The target is a lipocalin from the tick Rhipicephalus zambeziensis, possibly just one domain of it.

Target sequence: MQDFTEMLDTGEQIYVTKRTYNEERVECVYWEKLALNKTDYDFYKWYRKQPRPREWTKQGPQKKKEHLHAKLCRIEGWPVMKIRHSYEKETRAISHRLVFWSWREKCGVLQRPDGNCNQHVWKSNIGKTSLCDRVFWHFCGVITYPVFKKSCIST

Starting binder: QHPEYELVDEAEEALFQEIIEAIRKMRKRAGFSKSKKNGTAFPRGNNKADYKQYKKYVKRFERLVEKKQ

Modelled complex:
């Protein structure tokens, strides 16, 4: 089934492993499900925020979360999720088309109307996503920004 | 870096190439649109047939892979 419900219906953390855009000092991005039904997905986006180079810090990167909401729908047959912060009006939501979902690899490639992409992977399948990697290469480009590293996964 | 991950099984690879082509057709017809009102919305197009074709190949691919497990 090629549907956001399959991709999102997990208790696993869903990591961003590739993206075509940068978020300053943001790394180790993953989604944690709060609620899911056929039309709505409530979740936390967790990430680590690196301190600015000139700031004194004894603690290193700060782990942060944002409460997000997504409407799940179809536009011309294709699955779309419209993502916003929980405190925003729906008109602020950014649409993401599900370009590809692999049940085998537990990974999905999402693309926004501006062409920027994210690749999302269930934690247990990180590093085992050759099909999604190929789709990302074909449709999102070769230039990616680092957002995931092994240290993102705590022991 | 360019992934060199062609599938070892030729039938699986052929189906995956059909999946790639189906995605390419969808993207050509959908295009991109930035609306000042929505700013982030996809344009409308006749993509239902494209999605049905995509889903058909994905299901064939998944069934083929399952038989080998």
């Amino acid at each position: 089934m090629q549907d956001f419900t399959e991709m999102l219906d997990t208790g696993e953390q869903i990591y961003v492993t590739k993206r075509t855009y940068n978020e300053e000092r943001v790394e180790c991005v993953y989604w944690e499900k709060l609620a899911l039904n056929k039309t709505d997905y409530d979740f936390y986006k967790w990430y680590r925020k690196q301190p600015r180079p000139r700031e004194w810090t004894k603690q290193g990167p700060q782990k942060k979360k944002e409460h997000l909401h997504a409407k799940l729908c179809r536009i011309e047959g294709w699955p779309v999720m419209k993502i916003r912060h929980s405190y925003e009006k729906e008109t602020r939501a950014i649409s993401h088309r599900l370009v590809f979902w692999s049940w085998r690899e537990k990974c999905g490639v999402l693309q926004r109307p501006d062409g920027n992409c994210n690749q999302h992977v269930w934690k247990s399948n990180i590093g085992k996503t050759s099909l999604c990697d190929r789709v990302f290469w074909h449709f999102c480009g070769v230039i990616t920004y680092p957002v995931f590293k092994k240290s993102c996964i705590s022991t | 870096q360019h992934p060199e991950y062609e599938l070892v099984d030729e039938a699986e690879e052929a189906l995956f190439q059909e999946i790639i082509e189906a995605i390419r057709k969808m993207r050509k017809r959908a295009g991109f649109s930035k609306s000042k009102k929505n700013g982030t919305a996809f344009p409308r197009g006749n993509n239902k047939a494209d999605y049905k074709q995509y889903k058909k190949y994905v299901k064939r691919f998944e069934r083929l892979v399952e038989k080998k497990q």

All structures and binding changes here are computed predictions, not measurements.

Round 1 combines Q17Y, F42L and G45D, and the predicted effect is strongly negative. In the template (the best design so far), loop residue F42 lies against the target's S95, R97 and Q111 to P113, while Q17 and G45 only graze the target. The variant has no reliable pose. Losing the ring is a plausible cause, but no swap is isolated.

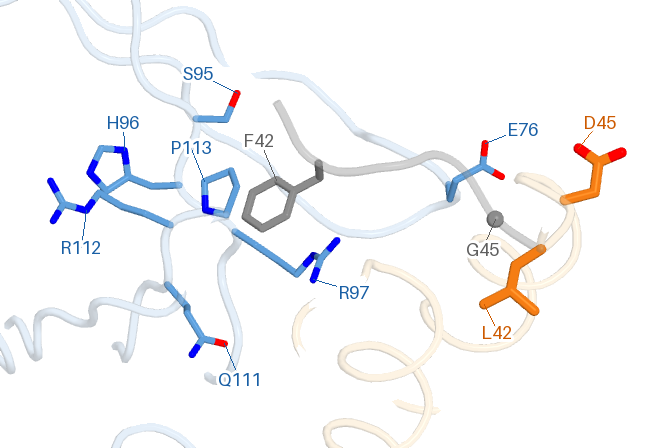
F42L and G45D overlaid on the earlier pose near E76, R97 and P113, with old side chains gray, new ones orange and target residues blue. The close-ups each come from a single predicted structure, whose polar contacts are dashed; the text goes by what most predictions agree on, which may be fewer bonds.

In round 2, Q1L, E12I and I20V are expected to hurt badly, and no dependable pose emerges. Of the three original residues, only I20 in helix 1 is well engaged, resting on the target's V135 and H138. Valine may underfill that spot, though the other swaps could share the blame.

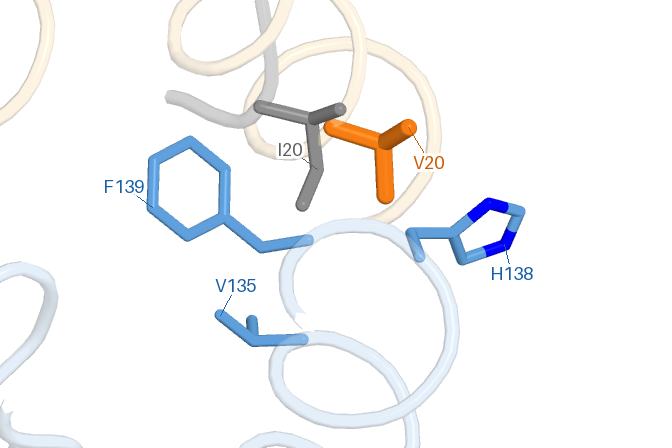
I20V beside target V135, H138 and F139.

Round 3 tries F32V alone, which is computed to be highly unfavorable. The binder's loop phenylalanine sits against target Q111 and G115, and with valine the docking becomes uncertain. A short, branched side chain probably cannot cover the backbone that a glycine leaves exposed.

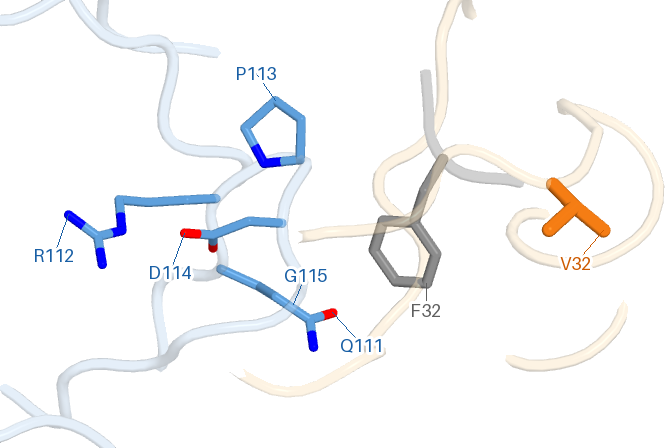
F32V overlaid on the earlier pose, with target Q111 to G115.

With E6Y, I23L and F32V in round 4, the modelled interaction gets much weaker, again without a trustworthy pose. The binder's E6 has no stable contact to lose, and its I23 leans on target F139. Since F32V is so damaging alone, we learn little about either.

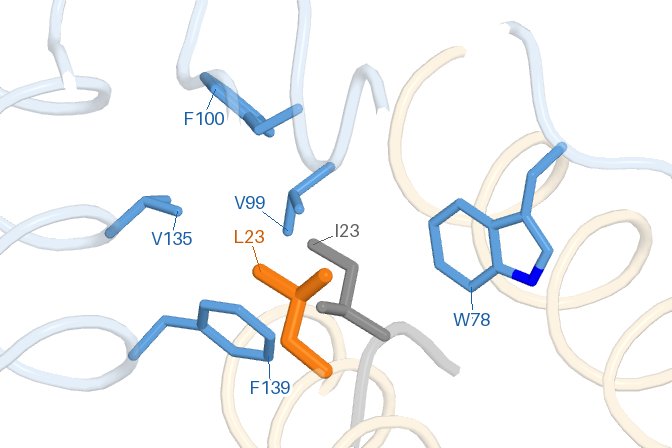
I23L near target W78, V135 and F139.

Round 5, Y5Q, is expected to reduce affinity sharply and leaves the pose unresolved. Y5 in helix 1 has no consistent partner on the target, so the contacts don't explain this.

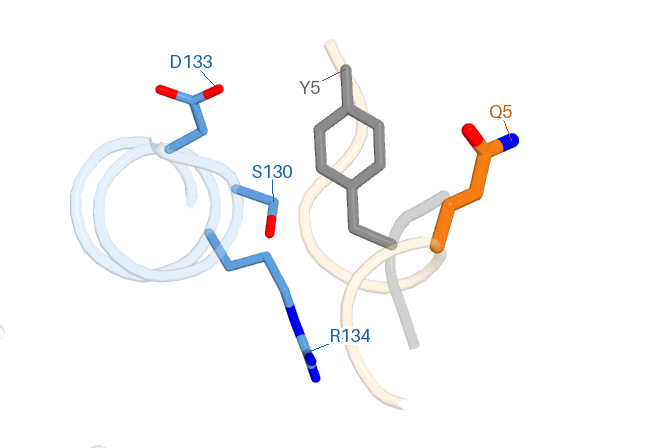
Y5Q overlaid on the earlier pose near target S130, D133 and R134.

Round 6 makes N47I, and the predicted effect is positive. The loop asparagine only brushes target W78, whereas isoleucine nestles against G77 and W78 and forms a backbone hydrogen bond with E76. A nonpolar side chain likely suits the broad indole ring better. The pose shifts too: binder R27 and A30 reach W78, while F16 loses target F100 and V135. This becomes the template.

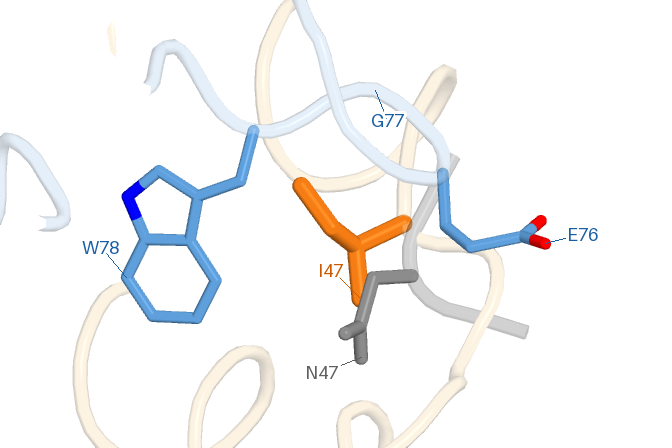
N47I with target E76, G77 and W78.

Round 7 brings R27K, K55E and E62R, which together are expected to enhance affinity. In helix 1, K27 gives up arginine's contacts with target W78 and Q111, but stays on F139 and hydrogen-bonds to its backbone.

The other two swaps reverse charges on helix 2. Position 55 trades a salt bridge with target D3 for one with R74, also touching M1 and bonding to the Q2 backbone. Position 62 drops its hydrogen bonds to target S102 through R104, lying instead on M1 and W103 and pairing with the target's E6.

As the pose shifts, binder E12 pairs with target R104 and F16 regains its lost contacts, though I47 loses its backbone bond. Better charge matching may explain the gain, but no swap can claim it alone. All three join the template.

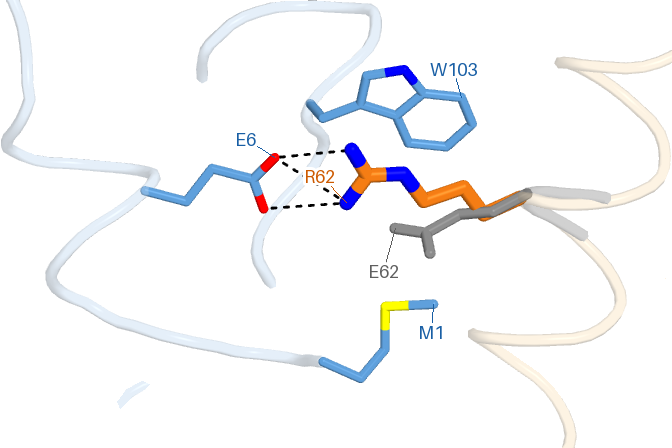
E62R with target M1, E6 and W103, the old binder overlaid on the new pose.

For round 8, I20L, N46H and R62M are computed to be very unfavorable. L20 keeps isoleucine's partners, and loop position 46 stays marginal. Uncharged M62 loses the salt bridge to target E6 and the packing on M1, and the binder's E12 separates from target R104. The lost charge pairs are the likeliest suspects.

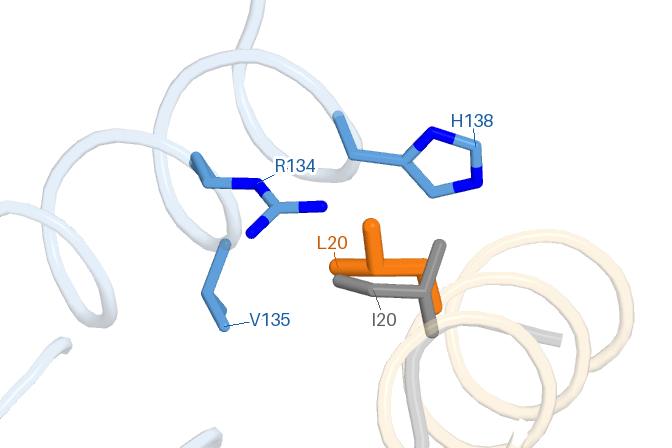
I20L against target R134, V135 and H138.

Round 9 tests F16Y, and the modelled interaction gets far weaker. In helix 1, F16 fits among target F100, L131, R134 and V135. Tyrosine hydrogen-bonds to the L131 and V135 backbone but loses F100. The new bonds apparently don't repay putting a hydroxyl in this largely nonpolar site.

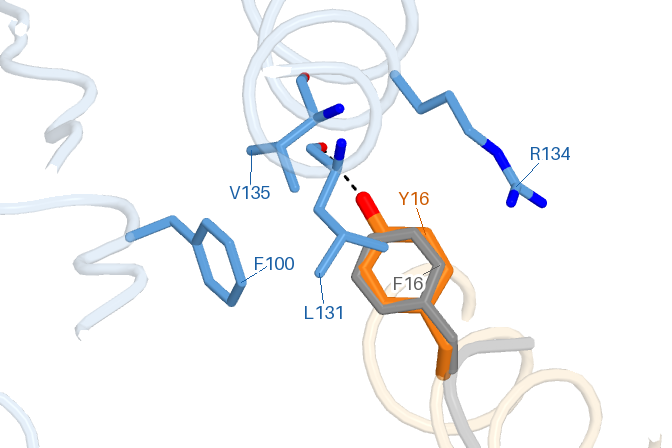
F16Y among target F100, L131, R134 and V135.

In round 10, A30S, A41P and R62Y are expected to hurt. In the loop, polar S30 lets go of target W78, while P41 settles on P113. Y62 keeps target M1 but loses W103, and its salt bridge to E6 becomes a hydrogen bond. Binder G31 and S33 also lose backbone bonds, which seems to outweigh a few gains elsewhere.

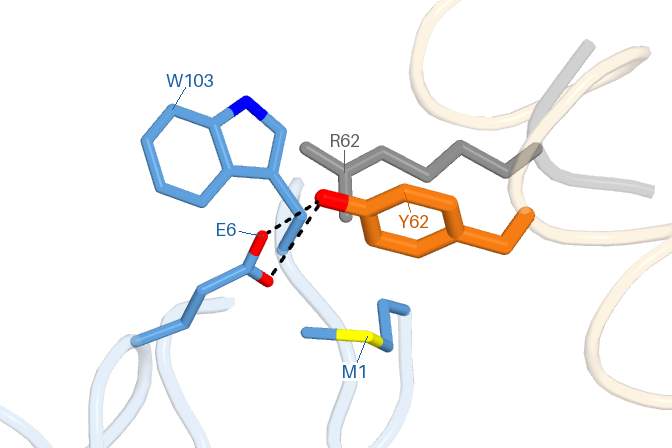
R62Y with target M1, E6 and W103.

Round 11, K48R, leaves predicted affinity essentially unchanged. Both long, positive side chains rest on target E76 from helix 2, so they look interchangeable. The template keeps lysine.

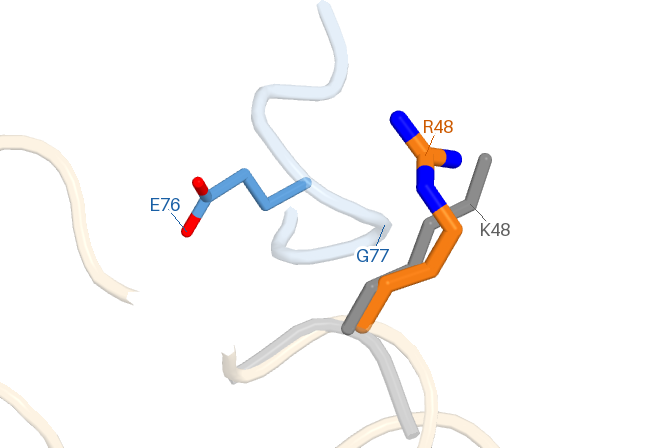
K48R next to target E76 and G77.

F42Y, in round 12, has a large negative predicted effect. Phenylalanine sits between the target's S95 to R97 and Q111 to P113 stretches, but tyrosine leaves that site and only skims I75. Binder S33 and T40 lose backbone bonds as well, suggesting that the hydroxyl doesn't fit and the loop is displaced.

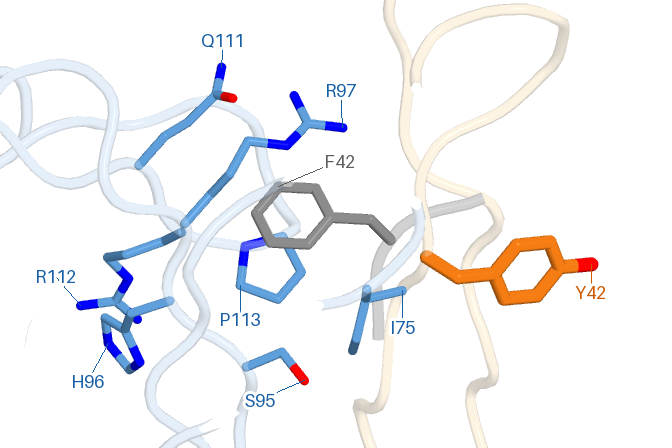
F42Y with target I75, S95 to R97 and Q111 to P113.

Round 13 makes T40F, which is expected to reduce affinity. The loop threonine lies on target A93 and I94 and forms backbone hydrogen bonds with S95. Phenylalanine keeps only a glancing touch on S95, and binder F42 loses some of its packing. The ring is probably too bulky for such a close approach.

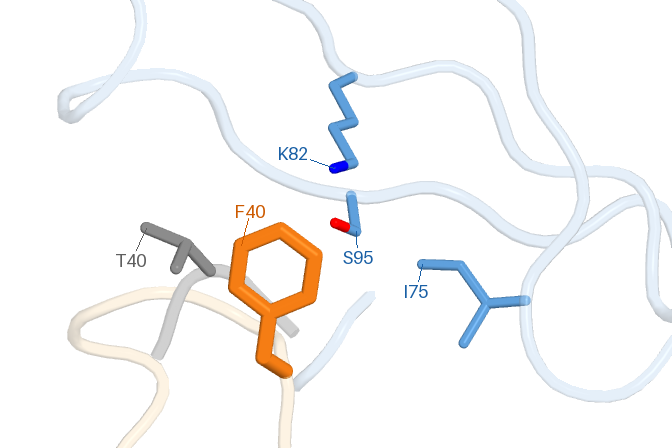
T40F near target I75, K82 and S95, the old binder overlaid on the new pose.

With E13F, E55H and V65L in round 14, the modelled interaction weakens greatly. F13 in helix 1 forfeits the salt bridge to target R134, and H55 loses the one to R74 along with the Q2 hydrogen bond. L65 in helix 2 moves from target W103 to R104. Removing acids that face arginines is a plausible cause, though their shares can't be separated.

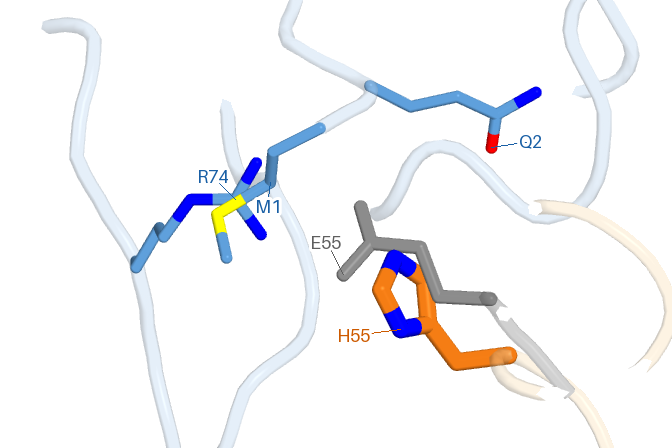
E55H with target M1, Q2 and R74.

Round 15 combines E12D, I47K and R62F, and is computed to be unfavorable. D12 no longer pairs with target R104, perhaps because it is shorter, and K47 comes off E76 and W78. F62 finds target F100 and S102 but abandons M1, W103 and E6. Any of these losses could contribute.

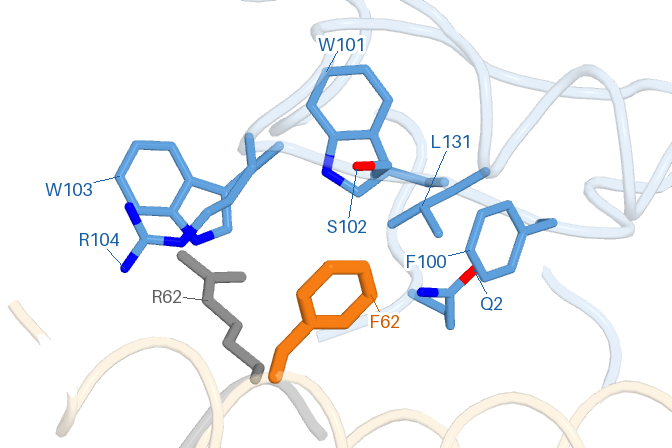
R62F near target F100, S102 and W103.

In round 16, E12L, F32I and K59P are expected to hurt severely, with no credible pose. In the template, E12 pairs with target R104, F32 covers D114 and G115, and K59 touches M1. The swaps remove a charge, replace a ring and put proline inside helix 2, so several explanations fit.

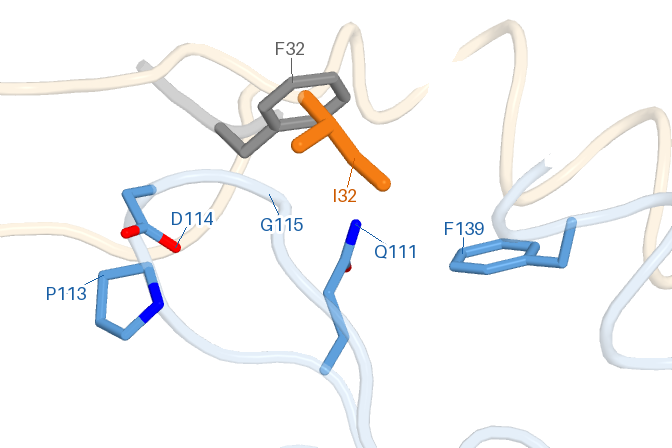
F32I overlaid on the earlier pose near target D114, G115 and F139.

The best design overall is the round 7 template, carrying R27K, N47I, K55E and E62R.

Final binder: QHPEYELVDEAEEALFQEIIEAIRKMKKRAGFSKSKKNGTAFPRGNIKADYKQYEKYVKRFRRLVEKKQ

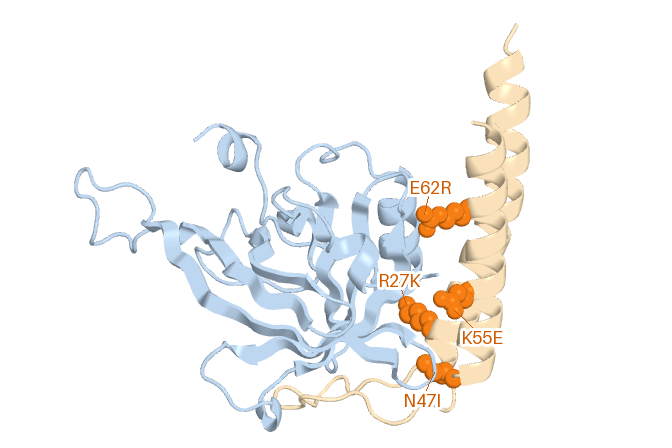
The final complex, with the target pale blue, the binder pale orange and side chains that differ from the start as orange spheres.

For this target, the predictions favor phenylalanine at binder positions 16, 32 and 42, facing the target's F100/L131/V135 patch, D114/G115, and the site between R97 and P113, respectively. They also favor nonpolar isoleucine at 47 against target W78, and compact threonine at 40, where the loop meets the S95 backbone. Binder I20 and I23 add packing on target V135, H138 and F139, though neither is tested alone.

Around these anchors, the models prefer complementary charges: glutamates at binder 12, 13 and 55 for target R104, R134 and R74, and arginine at 62 for target E6. That evidence comes from combined swaps, so it is less certain. Position 48 takes lysine or arginine.

The predictions argue against tyrosine at 16 or 42, small branched residues at 32, a bulky ring at 40 and breaking the salt bridges. They also favor keeping the binder's Y5, even though it makes no lasting contact.